# A helical minibinder against a bleomycin resistance protein

The target is a bleomycin resistance protein from Flavobacteriales.

Target sequence: METSFHMSLPCVSVSSTQDFYVNKLGAKLGRHTQTWLDINLFGHQLTFIKAAKFEFSKPSYVFESKVLPTFHFGVIVDSIVWKKIYANLQDSGMKLVTESTFLEGKIGQHKSFFVEDPNGYMLEFKSFKKPTETFKH

Starting design: SQEEMVEYFLAWFRFMREAVLRQLAREMAEGGLPPPPGSPAFYAALQAALEERDEDSDDPLANLAVALQVVERELRELEEMRRRLRRAR

In silico complex, binder last:
Amino acid sequence: METSFHMSLPCVSVSSTQDFYVNKLGAKLGRHTQTWLDINLFGHQLTFIKAAKFEFSKPSYVFESKVLPTFHFGVIVDSIVWKKIYANLQDSGMKLVTESTFLEGKIGQHKSFFVEDPNGYMLEFKSFKKPTETFKH
Amino acid sequence: SQEEMVEYFLAWFRFMREAVLRQLAREMAEGGLPPPPGSPAFYAALQAALEERDEDSDDPLANLAVALQVVERELRELEEMRRRLRRAR
């Protein structure tokens, strides 16, 4: 998905959120204060605003016999960037959830992994075998 | 599609809003029976907590009120986007 969008999310800590997105993921830091920060996550604009931690269950669903989080936001990157982010997260000791190849041998074949940020949000990083199939069914 | 994306984020932010509201009710109950969620007394209590909030505050009520503000703003923007997409049909 090439659509650039902006959204705001509550976060538990500006510093922990900044460390995860900038230092561990390699996203670009924008403007920030002690109570909020802007992150450019590979072309997608996010604003995190310091608030309370709140507990919520993370519902899941099944796709190709794999259990995936229902609520997540994803970033589509090329294979080189995908491997670099994967390696950086492993070197940082982060637990990666569900590294899989989906639609193997079909139109739309892609690899993905999930990682949980310090606020409890799930992120998915996708890389498509054929980038021209990014928006196909 | 843009419509599917909007419906997805509407579901997600509604789910988060319910979680925040549950925690707000718990925090208010520490001082007695909380106002009903959505009542004028409920929002008056939130507004008071926000007005007293310091930038470095660890006040759970004020910080949950900020979380609710963020989530509700995003829901309003998503609902407006859904209206625009439906009009464009």
């Amino acid at each position: 998905m090439e659509t650039s969008f902006h959204m705001s999310l509550p976060c538990v800590s500006v510093s922990s959120t900044q460390d995860f997105y900038v230092n561990k993921l390699g996203a670009k830091l924008g403007r920030h204060t002690q109570t909020w920060l802007d992150i450019n996550l590979f072309g997608h604009q996010l604003t995190f605003i310091k608030a309370a931690k709140f507990e919520f269950s993370k519902p899941s669903y099944v796709f190709e016999s794999k259990v995936l989080p229902t609520f997540h936001f994803g970033v589509i990157v090329d294979s080189i960037v995908w491997k670099k982010i994967y390696a950086n997260l492993q070197d940082s000791g982060m637990k990666l959830v569900t590294e899989s190849t989906f639609l193997e041998g079909k139109i739309g074949q892609h690899k993905s992994f999930f990682v949980e940020d310090p606020n409890g949000y799930m992120l998915e990083f996708k890389s498509f075998k054929k980038p021209t199939e990014t928006f196909k069914h | 599609s843009q419509e599917e994306m909007v419906e997805y984020f509407l579901a997600w932010f509604r789910f988060m809003r319910e979680a925040v509201l549950r925690q707000l009710a718990r925090e208010m109950a520490e001082g007695g029976l909380p106002p009903p969620p959505g009542s004028p007394a409920f929002y008056a209590a939130l507004q008071a907590a926000l007005e007293e909030r310091d930038e470095d505050s660890d006040d759970p009520l004020a910080n949950l009120a900020v979380a609710l503000q963020v989530v509700e703003r995003e829901l309003r923007e998503l609902e407006e986007m859904r209206r625009r997409l439906r009009r464009a049909r």

The 89-residue minibinder sits on the target mainly through two helices. Helix 1 lays Y8, F9, W12, F13, F15 and M16 against a largely hydrophobic surface that includes target M7, L9, F54, F56, F71 and F73. Helix 3 runs along target residues 7 to 10 and the loop at A51 and A52. All structures and binding effects here are predicted in silico, not measured.

Mutations always refer to the binder, and each round builds on the running best and is compared with it.

## The target loops around F71 and A52

Round 1 combines Y8F, N63G and E74Q. Binder Y8 touches target F71 and hydrogen-bonds to the backbone of T70 and H72. N63 meets target A51 and A52, and E74 meets target M7 and S8. The variant is expected to be a stronger binder and becomes the running best. F8 trades its hydrogen bonds for contact with target F71 and H72, while G63 and Q74 retain hydrogen bonds to the backbone of target A52 and S8, respectively. No single mutation can be credited.

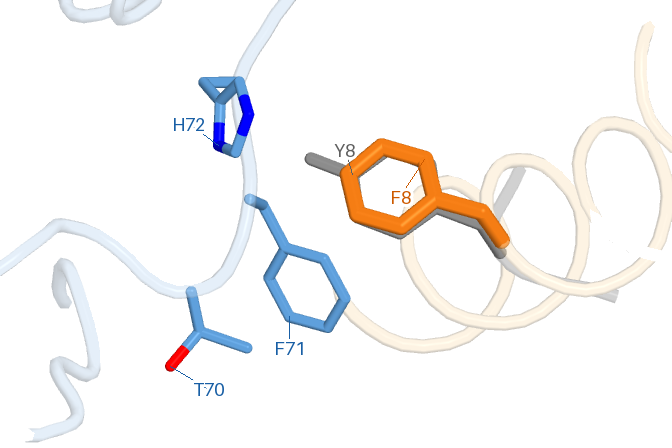
Y8F beside target T70, F71 and H72, with the old side chain gray, the new one orange and target residues blue. These views use one predicted model apiece and draw its polar contacts as dashes; the text follows the consensus of the predictions, so the two can differ.

Round 2 tries F15N, replacing a ring that lies against target F56, S57, P59 and F71. The predicted effect is neutral, and the mutation is not kept. N15 still reaches target F71 and hydrogen-bonds to S57, which may offset the lost hydrophobic contact.

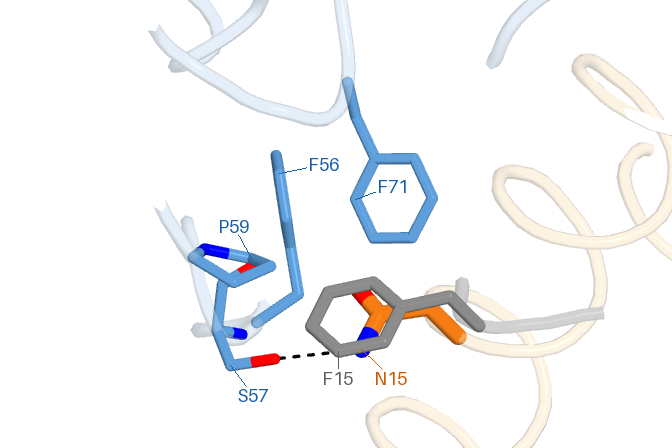
F15N with target F56, S57, P59 and F71.

Round 3 pairs F15N with W12F, where the tryptophan touches target F71, F73 and Y121. The predicted effect is positive, and both mutations are carried forward. F12 nestles among target L9, F71, H72 and F73, N15 bonds to the backbone of target S57, and binder M16 now reaches target P10 and Y121. Since F15N alone is neutral, the gain probably comes from W12F, whose smaller ring may fit this hollow better.

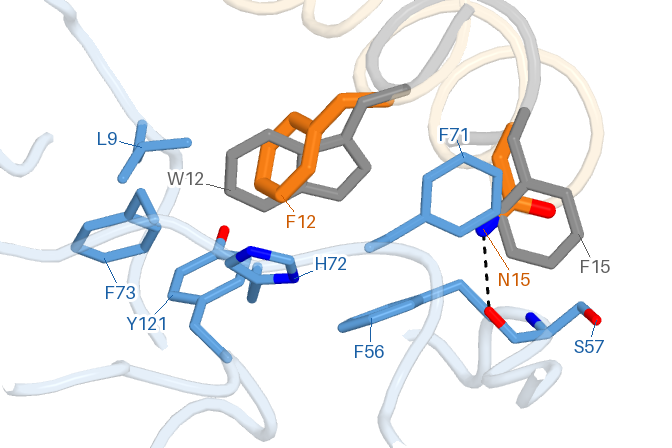
W12F and F15N with target L9, F56, S57, F71, H72, F73 and Y121.

Round 4 makes F8Y, N15I and G63N. Binder F8 touches target H72, while N15 and G63 bond to the backbone of target S57 and A52. The result is expected to be a much weaker binder. Y8 gains a hydrogen bond to the backbone of target H72, but the bonds at positions 15 and 63 disappear. Losing these anchors may be the cost, though the mutations cannot be separated.

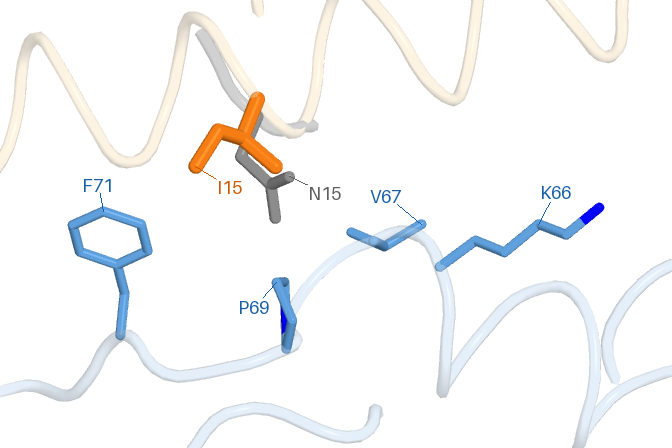
N15I with target K66, V67, P69 and F71, the old binder laid onto the new pose.

In round 5 the mutations are F13L, G63A and R73T. F13 rests on target M7 and L9, G63 bonds to target A52, and R73 hydrogen-bonds to target S8. Here the predicted effect is strongly negative. A63 keeps its backbone bond, but L13 only grazes target L9 and T73 has no lasting contact, so positions 13 and 73 are the likelier causes.

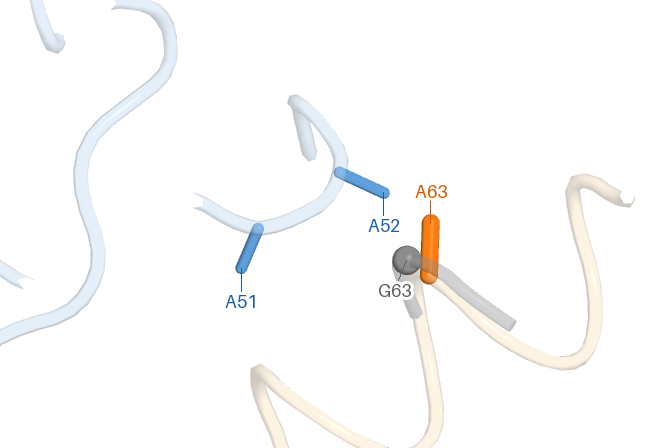
G63A beside target A51 and A52.

Round 6 introduces A11L at a position that just brushes target F71. This design is expected to be a weaker binder. Leucine makes the same marginal contact, so the contacts do not explain the decline.

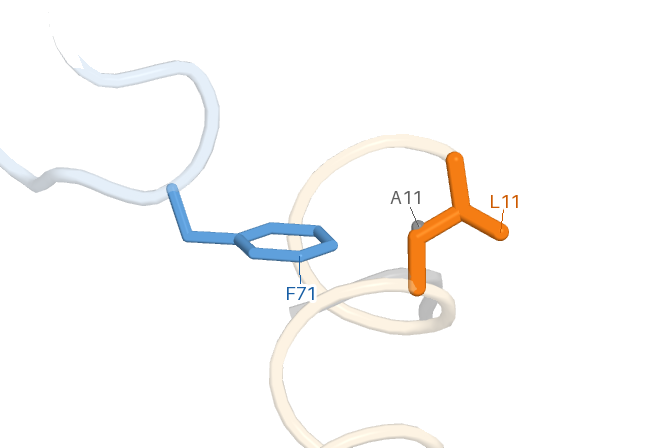
A11L beside target F71.

## The middle of helix 1 and its surroundings

Round 7 combines F8S, M16A and L64E. F8 touches target H72, M16 spans target P10, F54 and Y121, and L64 lies against target A52. The predicted effect is large and negative, and the binder cannot be placed reliably. Removing hydrophobic side chains from both helices at once plausibly leaves too little to hold it.

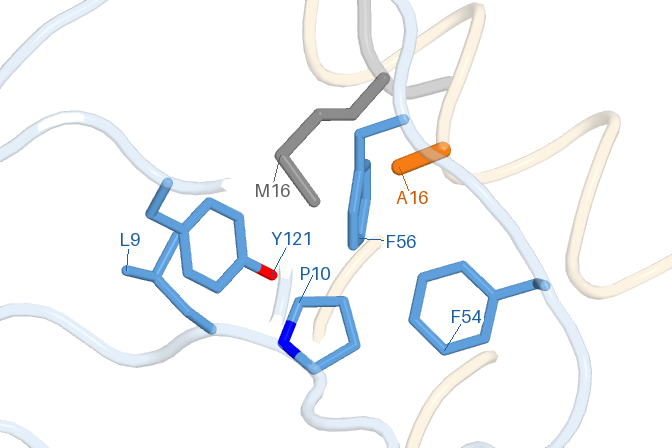
M16A with target L9, P10, F54, F56 and Y121.

Round 8 tests M16K, A67S and R73K. Binder M16 and A67 both touch target P10 and F54, and R73 bonds to target S8. A far weaker binder is expected, again with an uncertain pose. A charge and a hydroxyl may suit this nonpolar patch poorly, since burying them costs their interactions with water, but neither is tested alone.

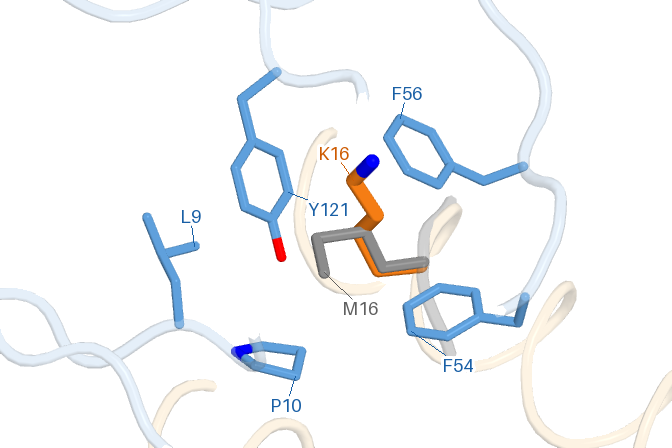
M16K with target L9, P10, F54, F56 and Y121, the variant laid onto the earlier design's pose.

Round 9 brings together F12L, M16A and A19Q. F12 occupies the hollow by target F71 and F73, M16 reaches target P10, F54 and Y121, and A19 touches target F56. The predicted effect is sharply negative, and no dependable pose emerges. Shrinking both 12 and 16 could empty the center of the interface, although Q19 may also contribute.

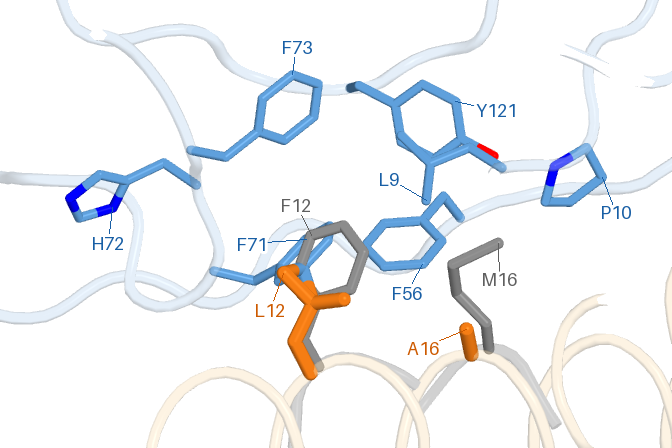
F12L and M16A with target L9, P10, F56, F71, H72, F73 and Y121.

Round 10 makes A19R alone, at the alanine facing target F56. The variant is expected to be a much weaker binder. R19 reaches target E55, F56 and S57, while binder F12 loses target H72 and gains Y121. The long, charged side chain may nudge the helix out of place, so wider contact need not mean a better fit.

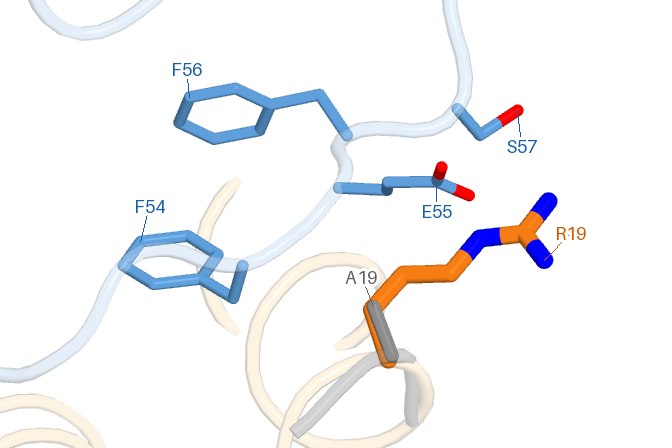
A19R with target F54, E55, F56 and S57.

With F12S, round 11 replaces the ring held among target L9, F71, H72 and F73. Its predicted effect is strongly negative. Serine touches only target F71, and binder N15 loses its hold on target S57 and F71. A small polar residue probably leaves the hollow unfilled and lets its neighbors shift.

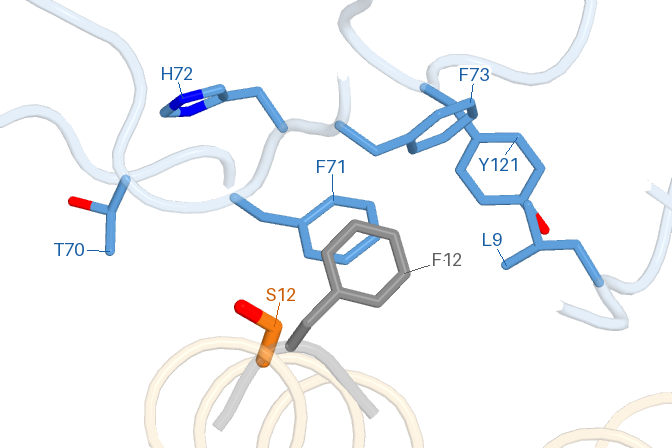
F12S with target L9, T70, F71, H72, F73 and Y121.

Round 12 combines F12T, in the same hollow, with L64A and Q74L. L64 touches target A52, while Q74 meets target M7 and S8 and bonds to the S8 backbone. This too is expected to be a far weaker binder, with no trustworthy placement. Given round 11, losing the ring at 12 could be enough, though leucine at 74 also gives up side-chain hydrogen bonding.

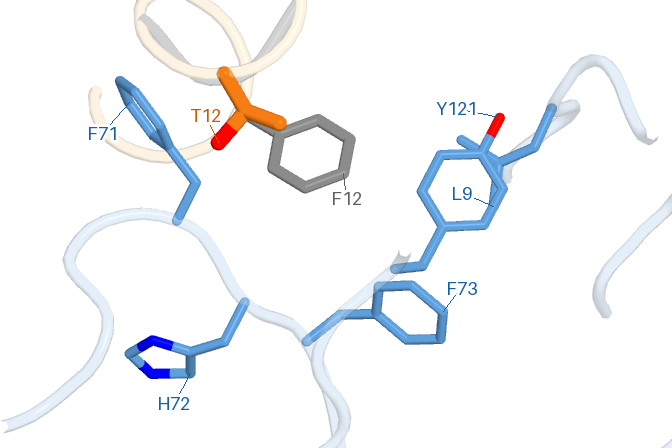
F12T with target L9, F71, H72, F73 and Y121, the variant laid onto the earlier design's pose.

## The target's N-terminal stretch and the interface rim

Round 13 pairs F9M with F13V. F9 touches target M7 and F73, and F13 covers target M7 and L9. The predicted effect is negative. M9 keeps the same partners, but V13 only skims target M7, and binder F12 loses target L9 and H72. Valine may be too short to reach the strand, though F9M could share the blame.

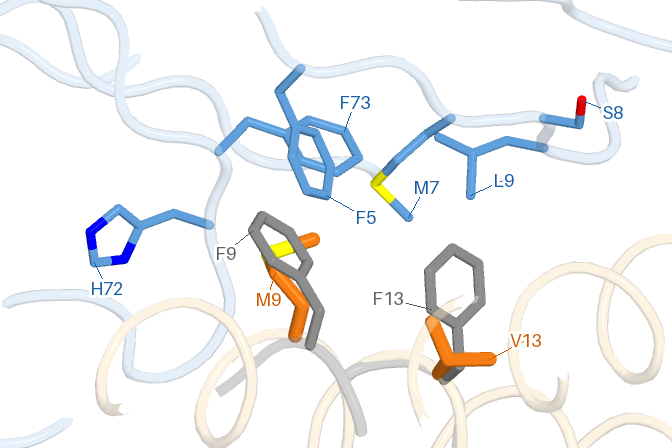
F9M and F13V with target F5, M7, S8, L9, H72 and F73.

Round 14 tries P60A, at a proline in faint contact with target A52. The variant is expected to bind about as well, and the running best stands. Alanine's contact is equally faint, suggesting that this position contributes little.

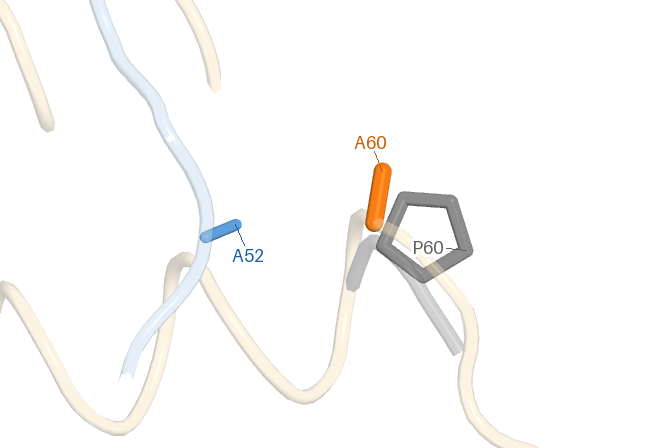
P60A beside target A52.

Round 15 joins F9M with Q74T, changing residues that touch target M7 and F73, and target M7 and S8, respectively. A weaker binder is expected. M9 retains its partners, while T74 keeps only the hydrogen bond to the backbone of target S8. As in round 13, binder F12 loses target L9 and H72, which hints that the ring at 9 helps seat the ring at 12.

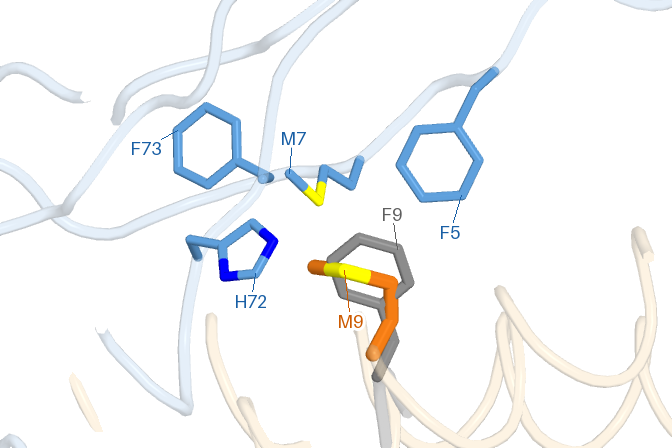
F9M with target F5, M7, H72 and F73.

Round 16 makes F13Y, adding a hydroxyl to the ring on target M7 and L9. The design is expected to be a stronger binder and becomes the running best. Y13 preserves both contacts and hydrogen-bonds to the backbone of target S8, while binder F12 gains target M7. Tyrosine probably suits this strand because it covers the nonpolar side chains and satisfies a backbone group between them.

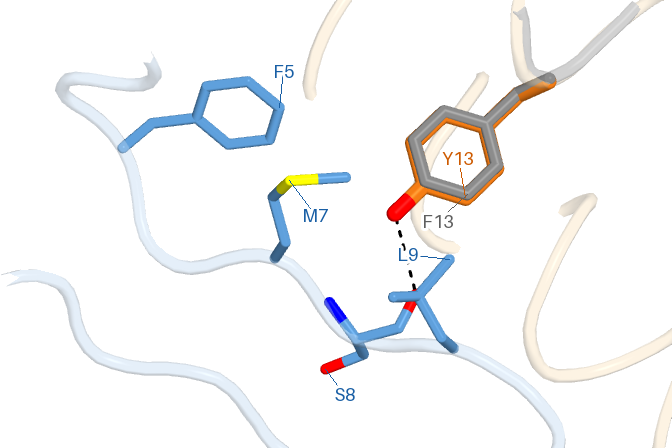
F13Y with target F5, M7, S8 and L9.

Round 17 combines M5S, F8D and A67L. Binder M5 touches target S4 and F5, F8 touches target M1 and H72, and A67 faces target P10 and F54. The predicted effect is heavily negative, and the pose is unresolved. Lost hydrophobic contact at 5 and 8, or crowding at 67, could each be responsible.

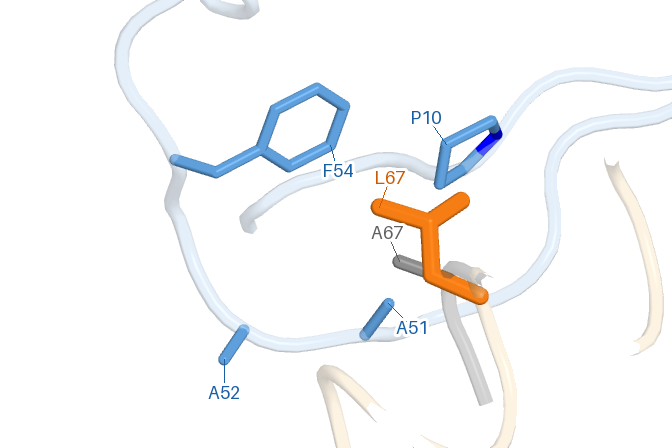
A67L with target P10, A51, A52 and F54, the variant laid onto the earlier design's pose.

Round 18 introduces F9E where the ring meets target M1, F5, M7 and F73. The result is expected to be a much weaker binder. E9 hardly reaches target F5, and the binder also loses the F12 contact with target H72 and the G63 bond to target A52. A carboxylate is probably a poor partner for this oily cluster.

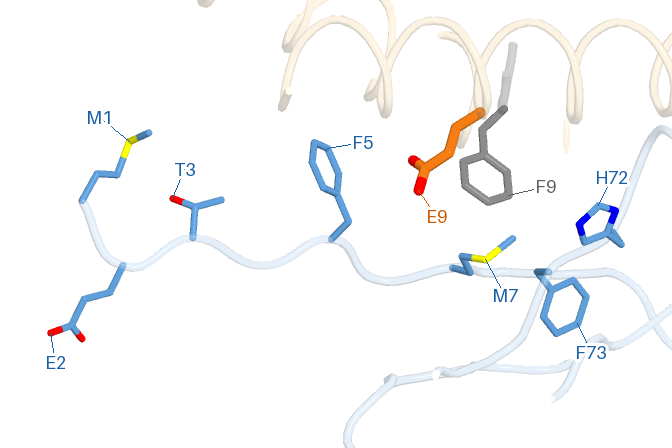
F9E with target M1, E2, T3, F5, M7, H72 and F73.

Round 19 tests E55P in a binder loop that has no consistent contact with the target. The predicted effect is negligible, and the mutation is not adopted. Proline also stays clear of the target, which likely explains the indifference.

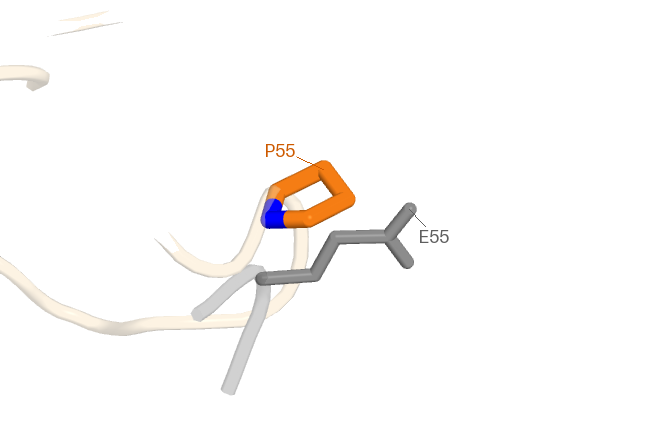
E55P, with no target residue close enough to be drawn.

## What this target wants from a binder

The best design comes from round 16 and carries Y8F, W12F, F13Y, F15N, N63G and E74Q. It is expected to be a far stronger binder than the start, and its interface is predicted with confidence.

Final design: SQEEMVEFFLAFYRNMREAVLRQLAREMAEGGLPPPPGSPAFYAALQAALEERDEDSDDPLAGLAVALQVVERQLRELEEMRRRLRRAR

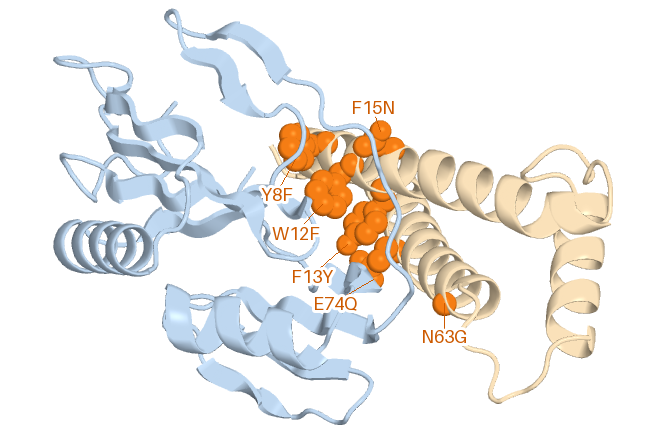
The final complex, with the target pale blue, the binder pale orange and side chains that differ from the start as orange spheres.

The predictions favor an aromatic core on binder helix 1. They prefer phenylalanine at 9 against target M7 and F73, phenylalanine at 12 in the hollow by target L9, F71 and F73, and tyrosine at 13 to cover the strand and bond to target S8. Hydrophobic F8 and M16 flank this core, though their support comes only from combined mutations.

Around the core, the favored design uses N15, G63 and Q74 to hydrogen-bond to the target's backbone, and alanines at 11, 19 and 67. Helix 3 also sets L64, V66, V70 and V71 against the target's strands and A51–A52 loop, although the valines are untested. Binder positions 55 and 60 appear tolerant.

The predictions argue against charge at 9, small polar residues at 12, and the larger side chains tried at 11 and 19. Less directly, they disfavor aliphatic residues at 13 and short or charged ones at 16.